Engineer: The surface this antibody Fv covers is mostly loops, with a few strand residues, on a bacterial cyclophilin-like domain-containing protein.

The target is MDIRVTLDGRAVEADVNDSPAARDLATLLPLTLELRDFDGTERIGYPPRELTTEGAPAPVAARVGDIAYYVPWGNLALFHRDGPSASADLLVLGHIDAAPDRLAGAGRITIEAAS

The starting binder is VH: EVQLQESGPSLVKPSQTLSLTCSVTGDSVSSEAWSWIRKFPGNKLEYMGYILTDGSAGYHPSLKSRISITRDTSKNQYYLQLNSVTTEDTATYYCARVKGDYWGQGTSVTVSS VL: DIVLTQSPATLSVTPGDSVSLSCRASQSIEVVLHWYQQKSHESPRLLIKYASTLQSGIPSRFSGSGSGTDFTLSINSVETEDFGMYFCQQSYDPPVTFGGGTKLEIK

Predicted starting complex, target first:
Amino acid sequence: MDIRVTLDGRAVEADVNDSPAARDLATLLPLTLELRDFDGTERIGYPPRELTTEGAPAPVAARVGDIAYYVPWGNLALFHRDGPSASADLLVLGHIDAAPDRLAGAGRITIEAAS
Amino acid sequence: EVQLQESGPSLVKPSQTLSLTCSVTGDSVSSEAWSWIRKFPGNKLEYMGYILTDGSAGYHPSLKSRISITRDTSKNQYYLQLNSVTTEDTATYYCARVKGDYWGQGTSVTVSS
Amino acid sequence: DIVLTQSPATLSVTPGDSVSLSCRASQSIEVVLHWYQQKSHESPRLLIKYASTLQSGIPSRFSGSGSGTDFTLSINSVETEDFGMYFCQQSYDPPVTFGGGTKLEIK
Repeated sequence: MDIRVTLDGRAVEADVNDSPAARDLATLLPLTLELRDFDGTERIGYPPRELTTEGAPAPVAARVGDIAYYVPWGNLALFHRDGPSASADLLVLGHIDAAPDRLAGAGRITIEAAS
Repeated sequence: EVQLQESGPSLVKPSQTLSLTCSVTGDSVSSEAWSWIRKFPGNKLEYMGYILTDGSAGYHPSLKSRISITRDTSKNQYYLQLNSVTTEDTATYYCARVKGDYWGQGTSVTVSS
Repeated sequence: DIVLTQSPATLSVTPGDSVSLSCRASQSIEVVLHWYQQKSHESPRLLIKYASTLQSGIPSRFSGSGSGTDFTLSINSVETEDFGMYFCQQSYDPPVTFGGGTKLEIK
């Protein structure tokens, strides 16, 4: 599914994969989240409900630019540094093509379905 | 259907270690995050800690020096160990899925001489 | 630690009344506030997640609202099975904390 993403009101190139959790996220669009720093590696925000973990693919390590969902606490994470090793707790949903500094400073993300 | 059941002693002497087991059926203990919560007399709830899918654990700061949460994936169980208990640790102990949707029935533990 | 203050401590009502239970956070927790019901001799039952998302199997007479620091659980037309304790919980910032509870009892 194609999406449009803005960080602080400015468009960035982004994509989501076809995982069940990514398709579940798509049912919540348009989505605007306030972001805060977590541990100096990611910006986090909370969608209004949990995403499905059913049918999740094999875990992958999060890398700079990835959009992920952290299952235990129900937050989205935007990685501006490489994240932890692969774990079933972290579902990579997609990727944002933006400089690490822009990701690190982002205060708000808007995600919309593309048309 | 996911089911959780606590087991362990109902009476523990002060200074001893409280050890509880949560048996999980209908889900894999390694595929979800699991927690221990206790309810004190007077209806106060305390979130004691959790264990994640990779086996790492997080703990309430006030318990960190004496708590351990571990698991055995072959038995599909996870465990609470609370060292050096006092009468202040008298409570009903629950195991629960971190998501909050499944809880054990709770086990009452009294710490008394 | 984020302190959750629930009020009132006890709420006495007649079945059929509509009620609201308050939970106030010591700092903003956005919408990361969850509501549980606990009846005598039972384990807690998750009612609402993320301030307003009703959980599967929970009657529609329950609803939640609020964001930031002020949150409300509403019960439209209380039924006899609704009496018991209600707790709010935040998972916004560690440690996870609960409110002190509101007892809903028959008048």

Analyst: The structures and effects on binding here are a model's presumably reasonable guesses, not measurements. Numbering runs sequentially along each chain. Binder residues carry VH or VL, and the rest belong to the target. The reference is the best design so far, beginning with the starting binder.

Engineer: Is the binder weaker or stronger with VL S91N?

Analyst: Weaker, by prediction. This CDR-L3 position touches target W73 as either serine or asparagine. The larger, polar amide may fit poorly beside the indole ring, though the contacts show no clear cause.

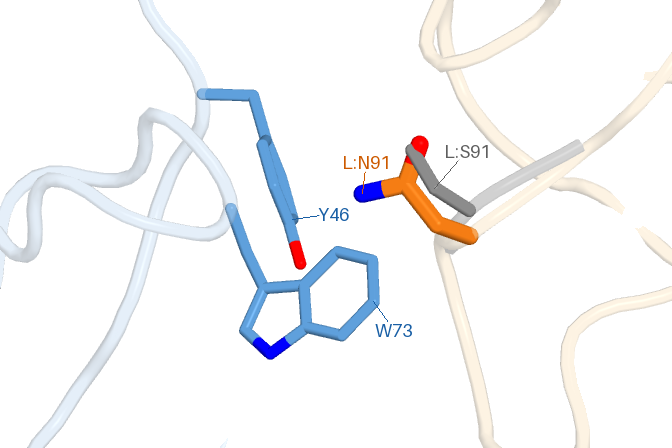
VL S91N beside target Y46 and W73, with the old side chain gray, the new one orange and target residues blue. Only one of the repeated predictions is pictured each time, with dashes for its possible hydrogen bonds; the discussion ignores those that don't recur across predictions.

Engineer: Is VH L52I an improvement on the reference?

Analyst: No, it is a predicted step backward. In CDR-H2, isoleucine keeps leucine's contact with P72 and reaches D89. Elsewhere, VH T53 loses A88, VL K49 stops nestling against E50, and VL Y50 loses its hydrogen bond to the W73 backbone. Branching nearer the backbone may shift how the binder sits.

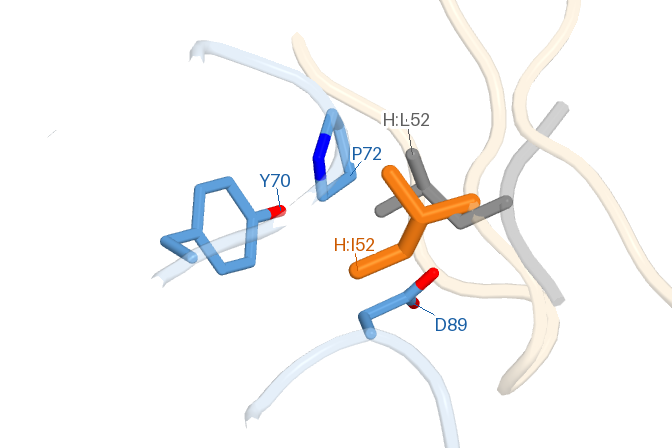
VH L52I with target Y70, P72 and D89.

Engineer: Would VH V98Y bind better or worse?

Analyst: Far worse, the model suggests. The CDR-H3 valine rests against P72 and W73. With tyrosine the binder cannot be placed reliably, so crowding by the big ring is only an inference.

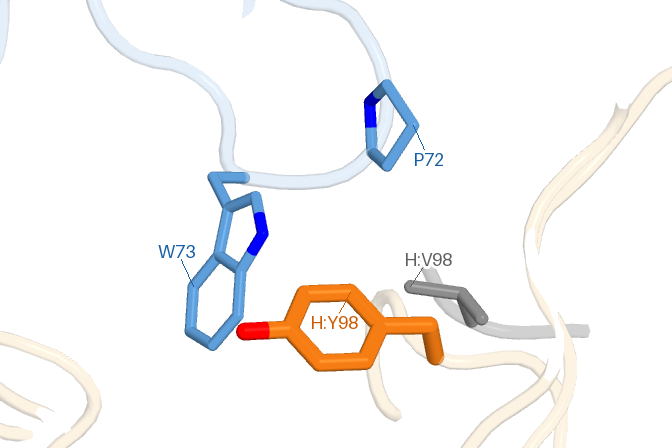
VH V98Y with target P72 and W73.

Engineer: Does VL E30R make it a weaker binder?

Analyst: Yes, much weaker in the prediction. The CDR-L1 glutamate only grazes E34 and Y46. A positive charge might seem to suit the acidic E34, but this variant yields no trustworthy arrangement to explain the loss.

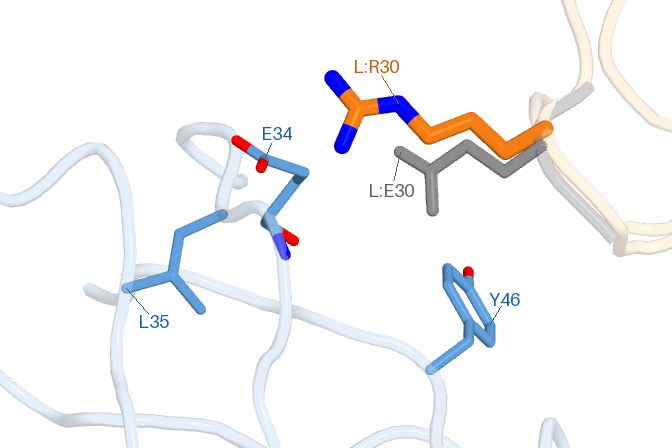
VL E30R with target E34, L35 and Y46.

Engineer: Is VL Y50F worth synthesizing for tighter binding?

Analyst: Likely so, as predicted binding is far better. The CDR-L2 tyrosine lies along P48, R49 and E50 and hydrogen-bonds to the W73 backbone. Phenylalanine gives up that bond and meets Y46, P48 and G74. Perhaps the ring settles better without a hydroxyl, which is costly to strip of water. This becomes the reference.

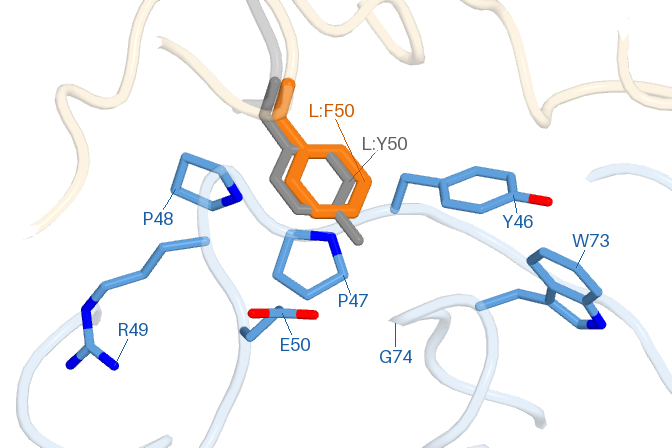
VL Y50F with target Y46, P48, R49, E50, W73 and G74.

Engineer: Can VH T53R out-bind that reference?

Analyst: No, it is predicted to fall short. The CDR-H2 threonine touches A88 and D89, hydrogen-bonding to D89 through both side chain and backbone. Arginine keeps the backbone bond, forms a salt bridge with D89 and reaches V71. A long, flexible side chain may be a poor trade for a compact hydroxyl, even with the charges matched.

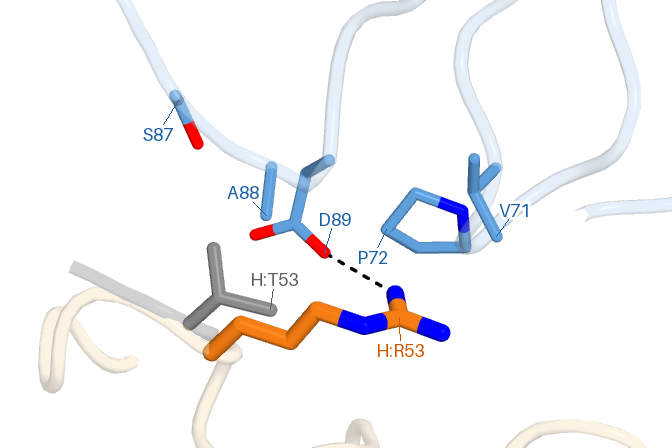
VH T53R with target V71, A88 and D89.

Engineer: Weaker or stronger with VL S91T?

Analyst: Stronger, as modelled. The partner is still W73. Threonine keeps serine's hydroxyl and adds a methyl, plausibly giving the indole a snugger nonpolar neighbor than asparagine does. The reference now carries VL Y50F+S91T.

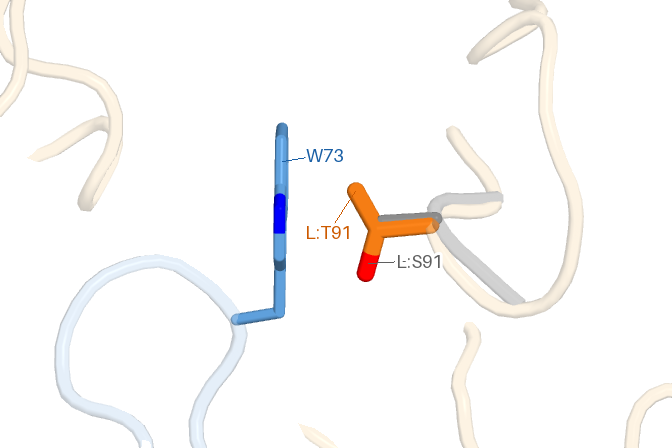
VL S91T with target W73.

Engineer: Does VL F50I improve on it?

Analyst: No, it is a large predicted step backward. Phenylalanine here touches Y46 and P48, while isoleucine reaches only P48. Being hydrophobic seems insufficient without the ring's breadth.

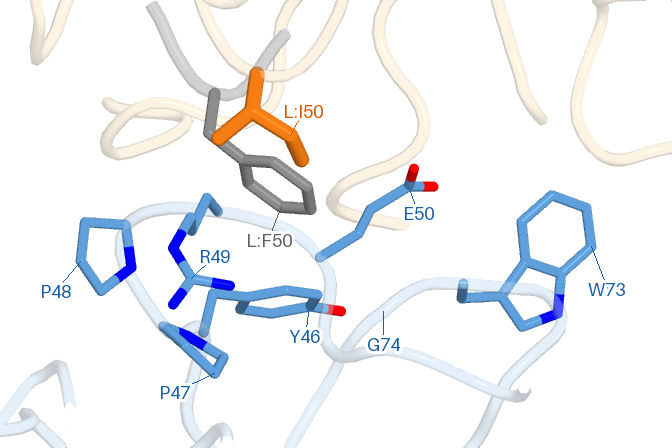
VL F50I with target Y46, P48 and their neighbors.

Engineer: Would VH A33S bind better or worse?

Analyst: Neither; the prediction is about the same. The CDR-H1 alanine sits against P72, whereas serine only skims P72 and D89, and VH T53 loses contact with S87 and A88. Those contacts apparently count for little here. The reference keeps alanine.

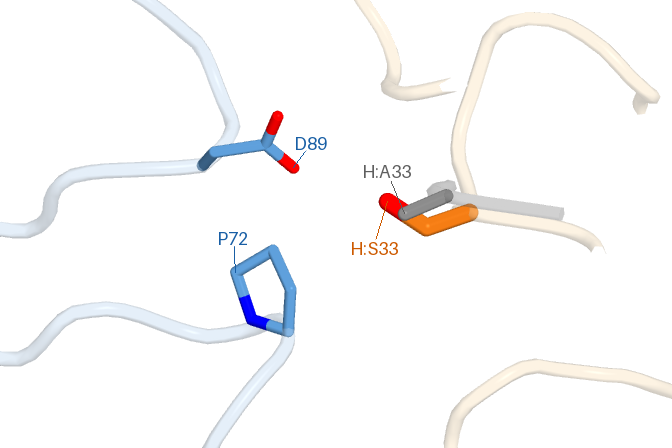
VH A33S with target P72 and D89.

Engineer: Does VL Y92L weaken binding?

Analyst: Yes, sharply, by prediction. The CDR-L3 tyrosine lies against R36 and Y46 and hydrogen-bonds to R36 through its backbone and side chain. Leucine touches the same residues but loses the bonds, suggesting that nonpolar contact alone is too little.

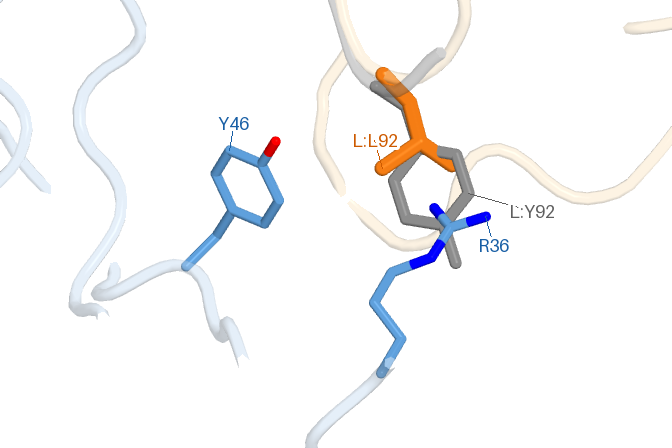
VL Y92L with target R36 and Y46.

Engineer: Is VL Y92E worth making?

Analyst: No, it is expected to bind far worse. Glutamate makes a salt bridge with R36 and backbone hydrogen bonds with R36 and Y46, but the ring's close fit against both is gone, and VH T53 loses A88. Taken with leucine, this suggests that tyrosine works by combining a broad surface with hydrogen bonding.

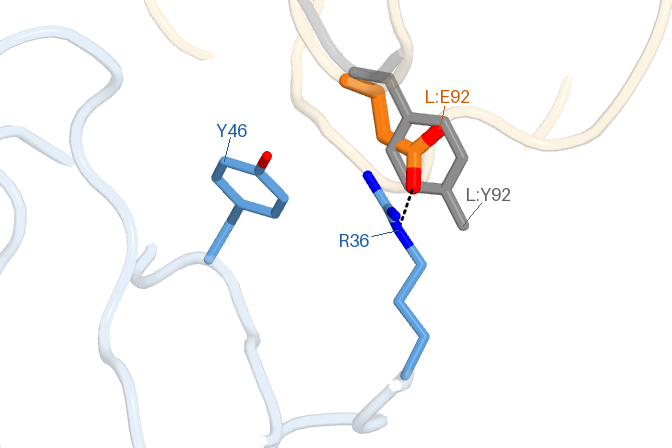
VL Y92E with target R36 and Y46.

Engineer: Can VL E30K out-bind the reference?

Analyst: No, it falls short in the model. Lysine replaces glutamate's marginal contacts with a salt bridge to E34, while VH D54 ends up near the like-charged D89. That repulsion may contribute, and a salt bridge at the interface's edge may gain little against competing water.

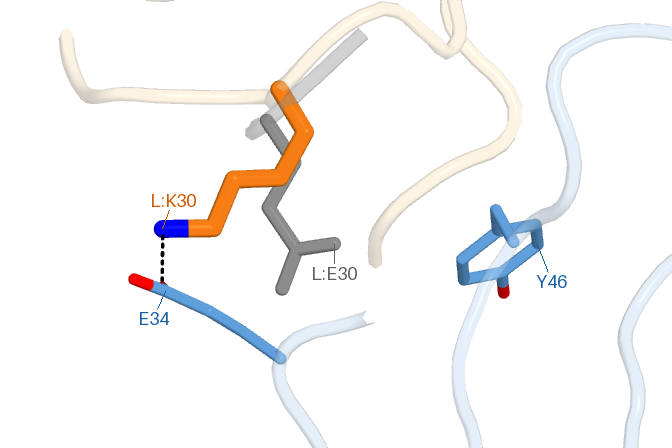
VL E30K with target E34 and Y46.

Engineer: Weaker or stronger with VH K99W?

Analyst: Predicted to be much weaker. The CDR-H3 lysine only brushes target E50, T53 and V71. Tryptophan presses against E50 and G74 and hydrogen-bonds to E50, but VL K49 loses its contact and salt bridge with E50, and VH T53 loses A88. The bulky ring seems to displace a better interaction, and it also removes a positive charge near E50.

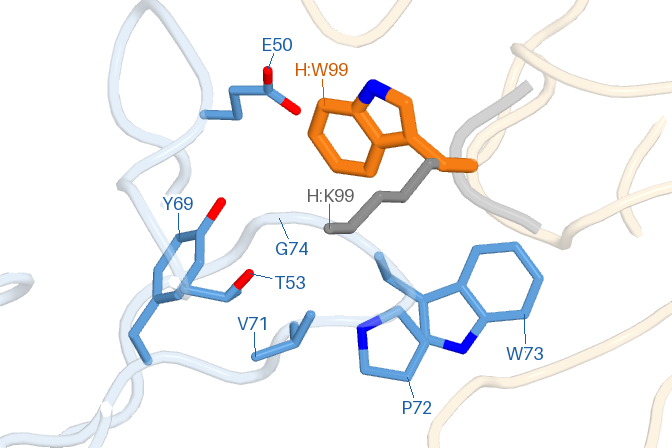
VH K99W with target E50, T53, V71 and G74.

Engineer: Is VH L52Y an improvement?

Analyst: No, it is predicted to be on par. Tyrosine keeps P72, adds Y70 and D89, and hydrogen-bonds to W73. Meanwhile VH T53 loses its bond to S87 and VH D54 comes near D89, so gains and losses may cancel. Since tyrosine is tolerated, isoleucine's trouble is more likely shape than size. Leucine stays.

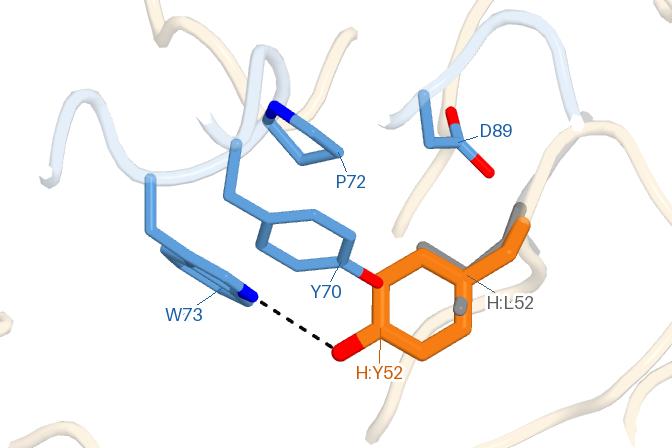
VH L52Y with target Y70, P72, W73 and D89.

Engineer: Would VL T53V bind better or worse?

Analyst: Better than the reference, by prediction. The CDR-L2 threonine hydrogen-bonds to the P48 backbone. Valine has a similar shape but no hydroxyl, and only lightly meets P48 and R49. The contacts don't explain the gain, though a nonpolar group may suit the proline's surroundings. The reference becomes VL Y50F+S91T+T53V.

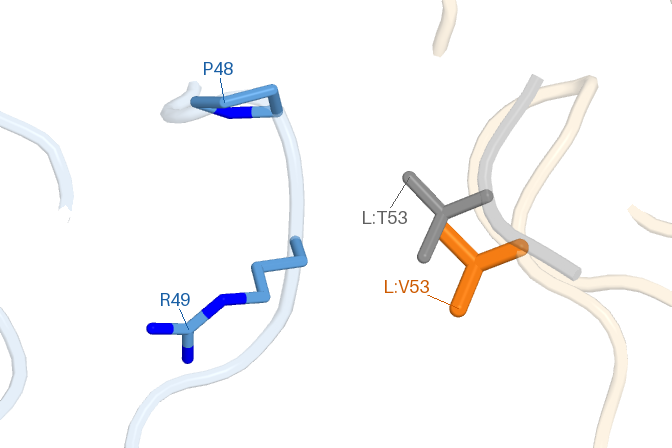
VL T53V with target P48 and R49.

Engineer: Does VH D54E make it weaker?

Analyst: Not weaker, just equivalent in the prediction. The CDR-H2 aspartate is at the fringe of D89, and the longer glutamate brings its negative charge close. Water may screen the repulsion. Aspartate stays.

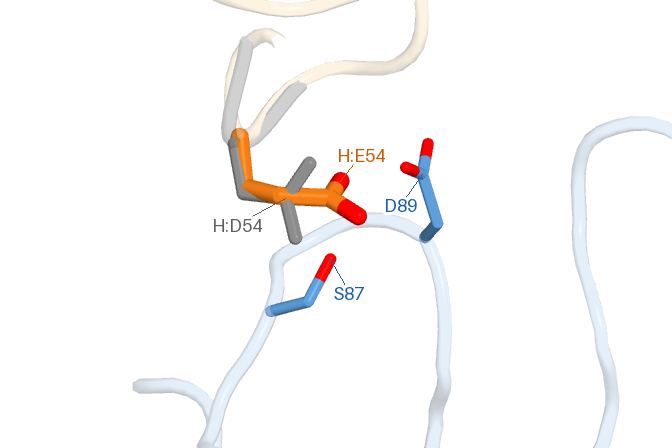
VH D54E with target S87 and D89.

Engineer: Is VL E30R worth synthesizing on the present reference?

Analyst: No, it is again expected to bind worse, though less drastically. Where glutamate grazes E34 and Y46, arginine now lies against E34 without a salt bridge. Neither basic residue helps here, and the contacts don't reveal why glutamate does better.

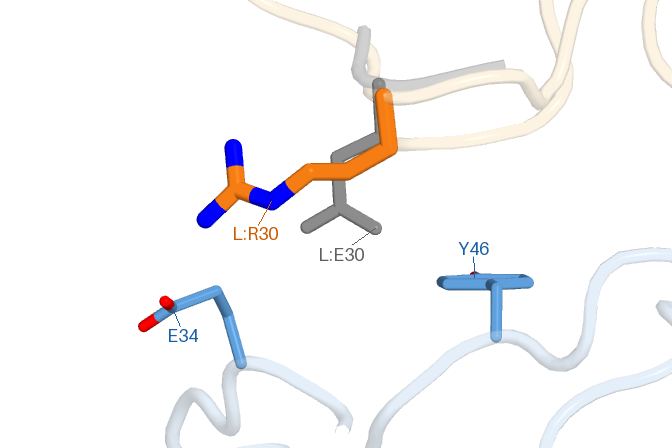
VL E30R with target E34 and Y46.

Engineer: Can VH T53E out-bind the reference?

Analyst: No, it is predicted to fall far short. Glutamate touches and hydrogen-bonds to Y70, but gives up A88 and threonine's bonds to D89, and sets its charge near that aspartate. Arginine loses ground too, so the short hydroxyl side chain probably matters, with repulsion adding to the cost here.

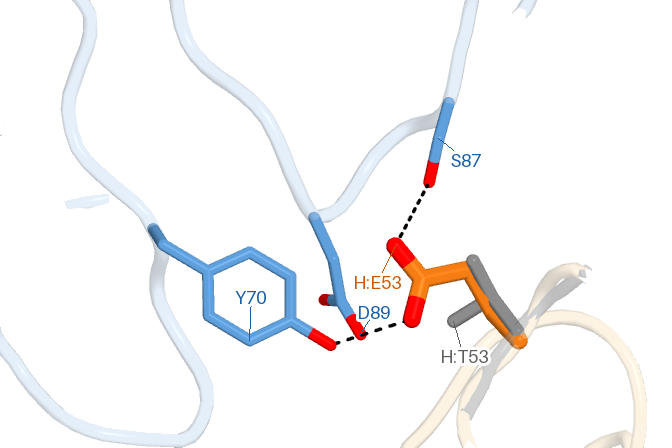
VH T53E with target Y70, S87 and D89, the old binder overlaid on the new pose.

Engineer: Which design is best overall, and what does this target want?

Analyst: The best carries VL Y50F+S91T+T53V. It is predicted to bind far better than the start, with a confidently modelled interface.

Its sequence is VH: EVQLQESGPSLVKPSQTLSLTCSVTGDSVSSEAWSWIRKFPGNKLEYMGYILTDGSAGYHPSLKSRISITRDTSKNQYYLQLNSVTTEDTATYYCARVKGDYWGQGTSVTVSS VL: DIVLTQSPATLSVTPGDSVSLSCRASQSIEVVLHWYQQKSHESPRLLIKFASVLQSGIPSRFSGSGSGTDFTLSINSVETEDFGMYFCQQTYDPPVTFGGGTKLEIK

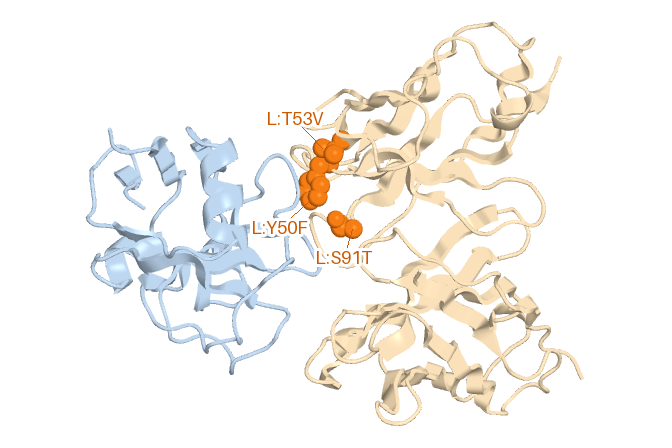
The final complex, with the target pale blue, the binder pale orange and the side chains that differ from the start as orange spheres.

Analyst: The predictions favor a close, largely nonpolar fit around target P72 and W73. VH A33 and VH V98 meet P72, while VH Y47, VH Y50, VH V98, VL T91 and VL V96 surround W73. Threonine is preferred at VL 91, and compact valine over tyrosine at VH 98.

Along the target loop from Y46 to E50, they favor phenylalanine at VL 50, which finally rests against R49 and E50, and valine at VL 53. Dropping a hydroxyl helps at each, even at the price of a hydrogen bond.

The favored polar anchors are VL Y92, with its ring and hydrogen bonds at R36 and Y46, and the short hydroxyl side chain of VH T53 at D89. Salt bridges from VL D93 to R36 and VL K49 to E50 persist, although neither binder residue is varied directly.

VH A33S, VH L52Y and VH D54E look neutral. The predictions disfavor large aromatics at VH 98 and VH 99, losing the ring at VL 50 or VL 92, asparagine at VL 91, isoleucine at VH 52, long charged residues at VH 53 and basic ones at VL 30. No change that creates a new salt bridge improves predicted binding, while the gains all come from small changes that make a side chain less polar.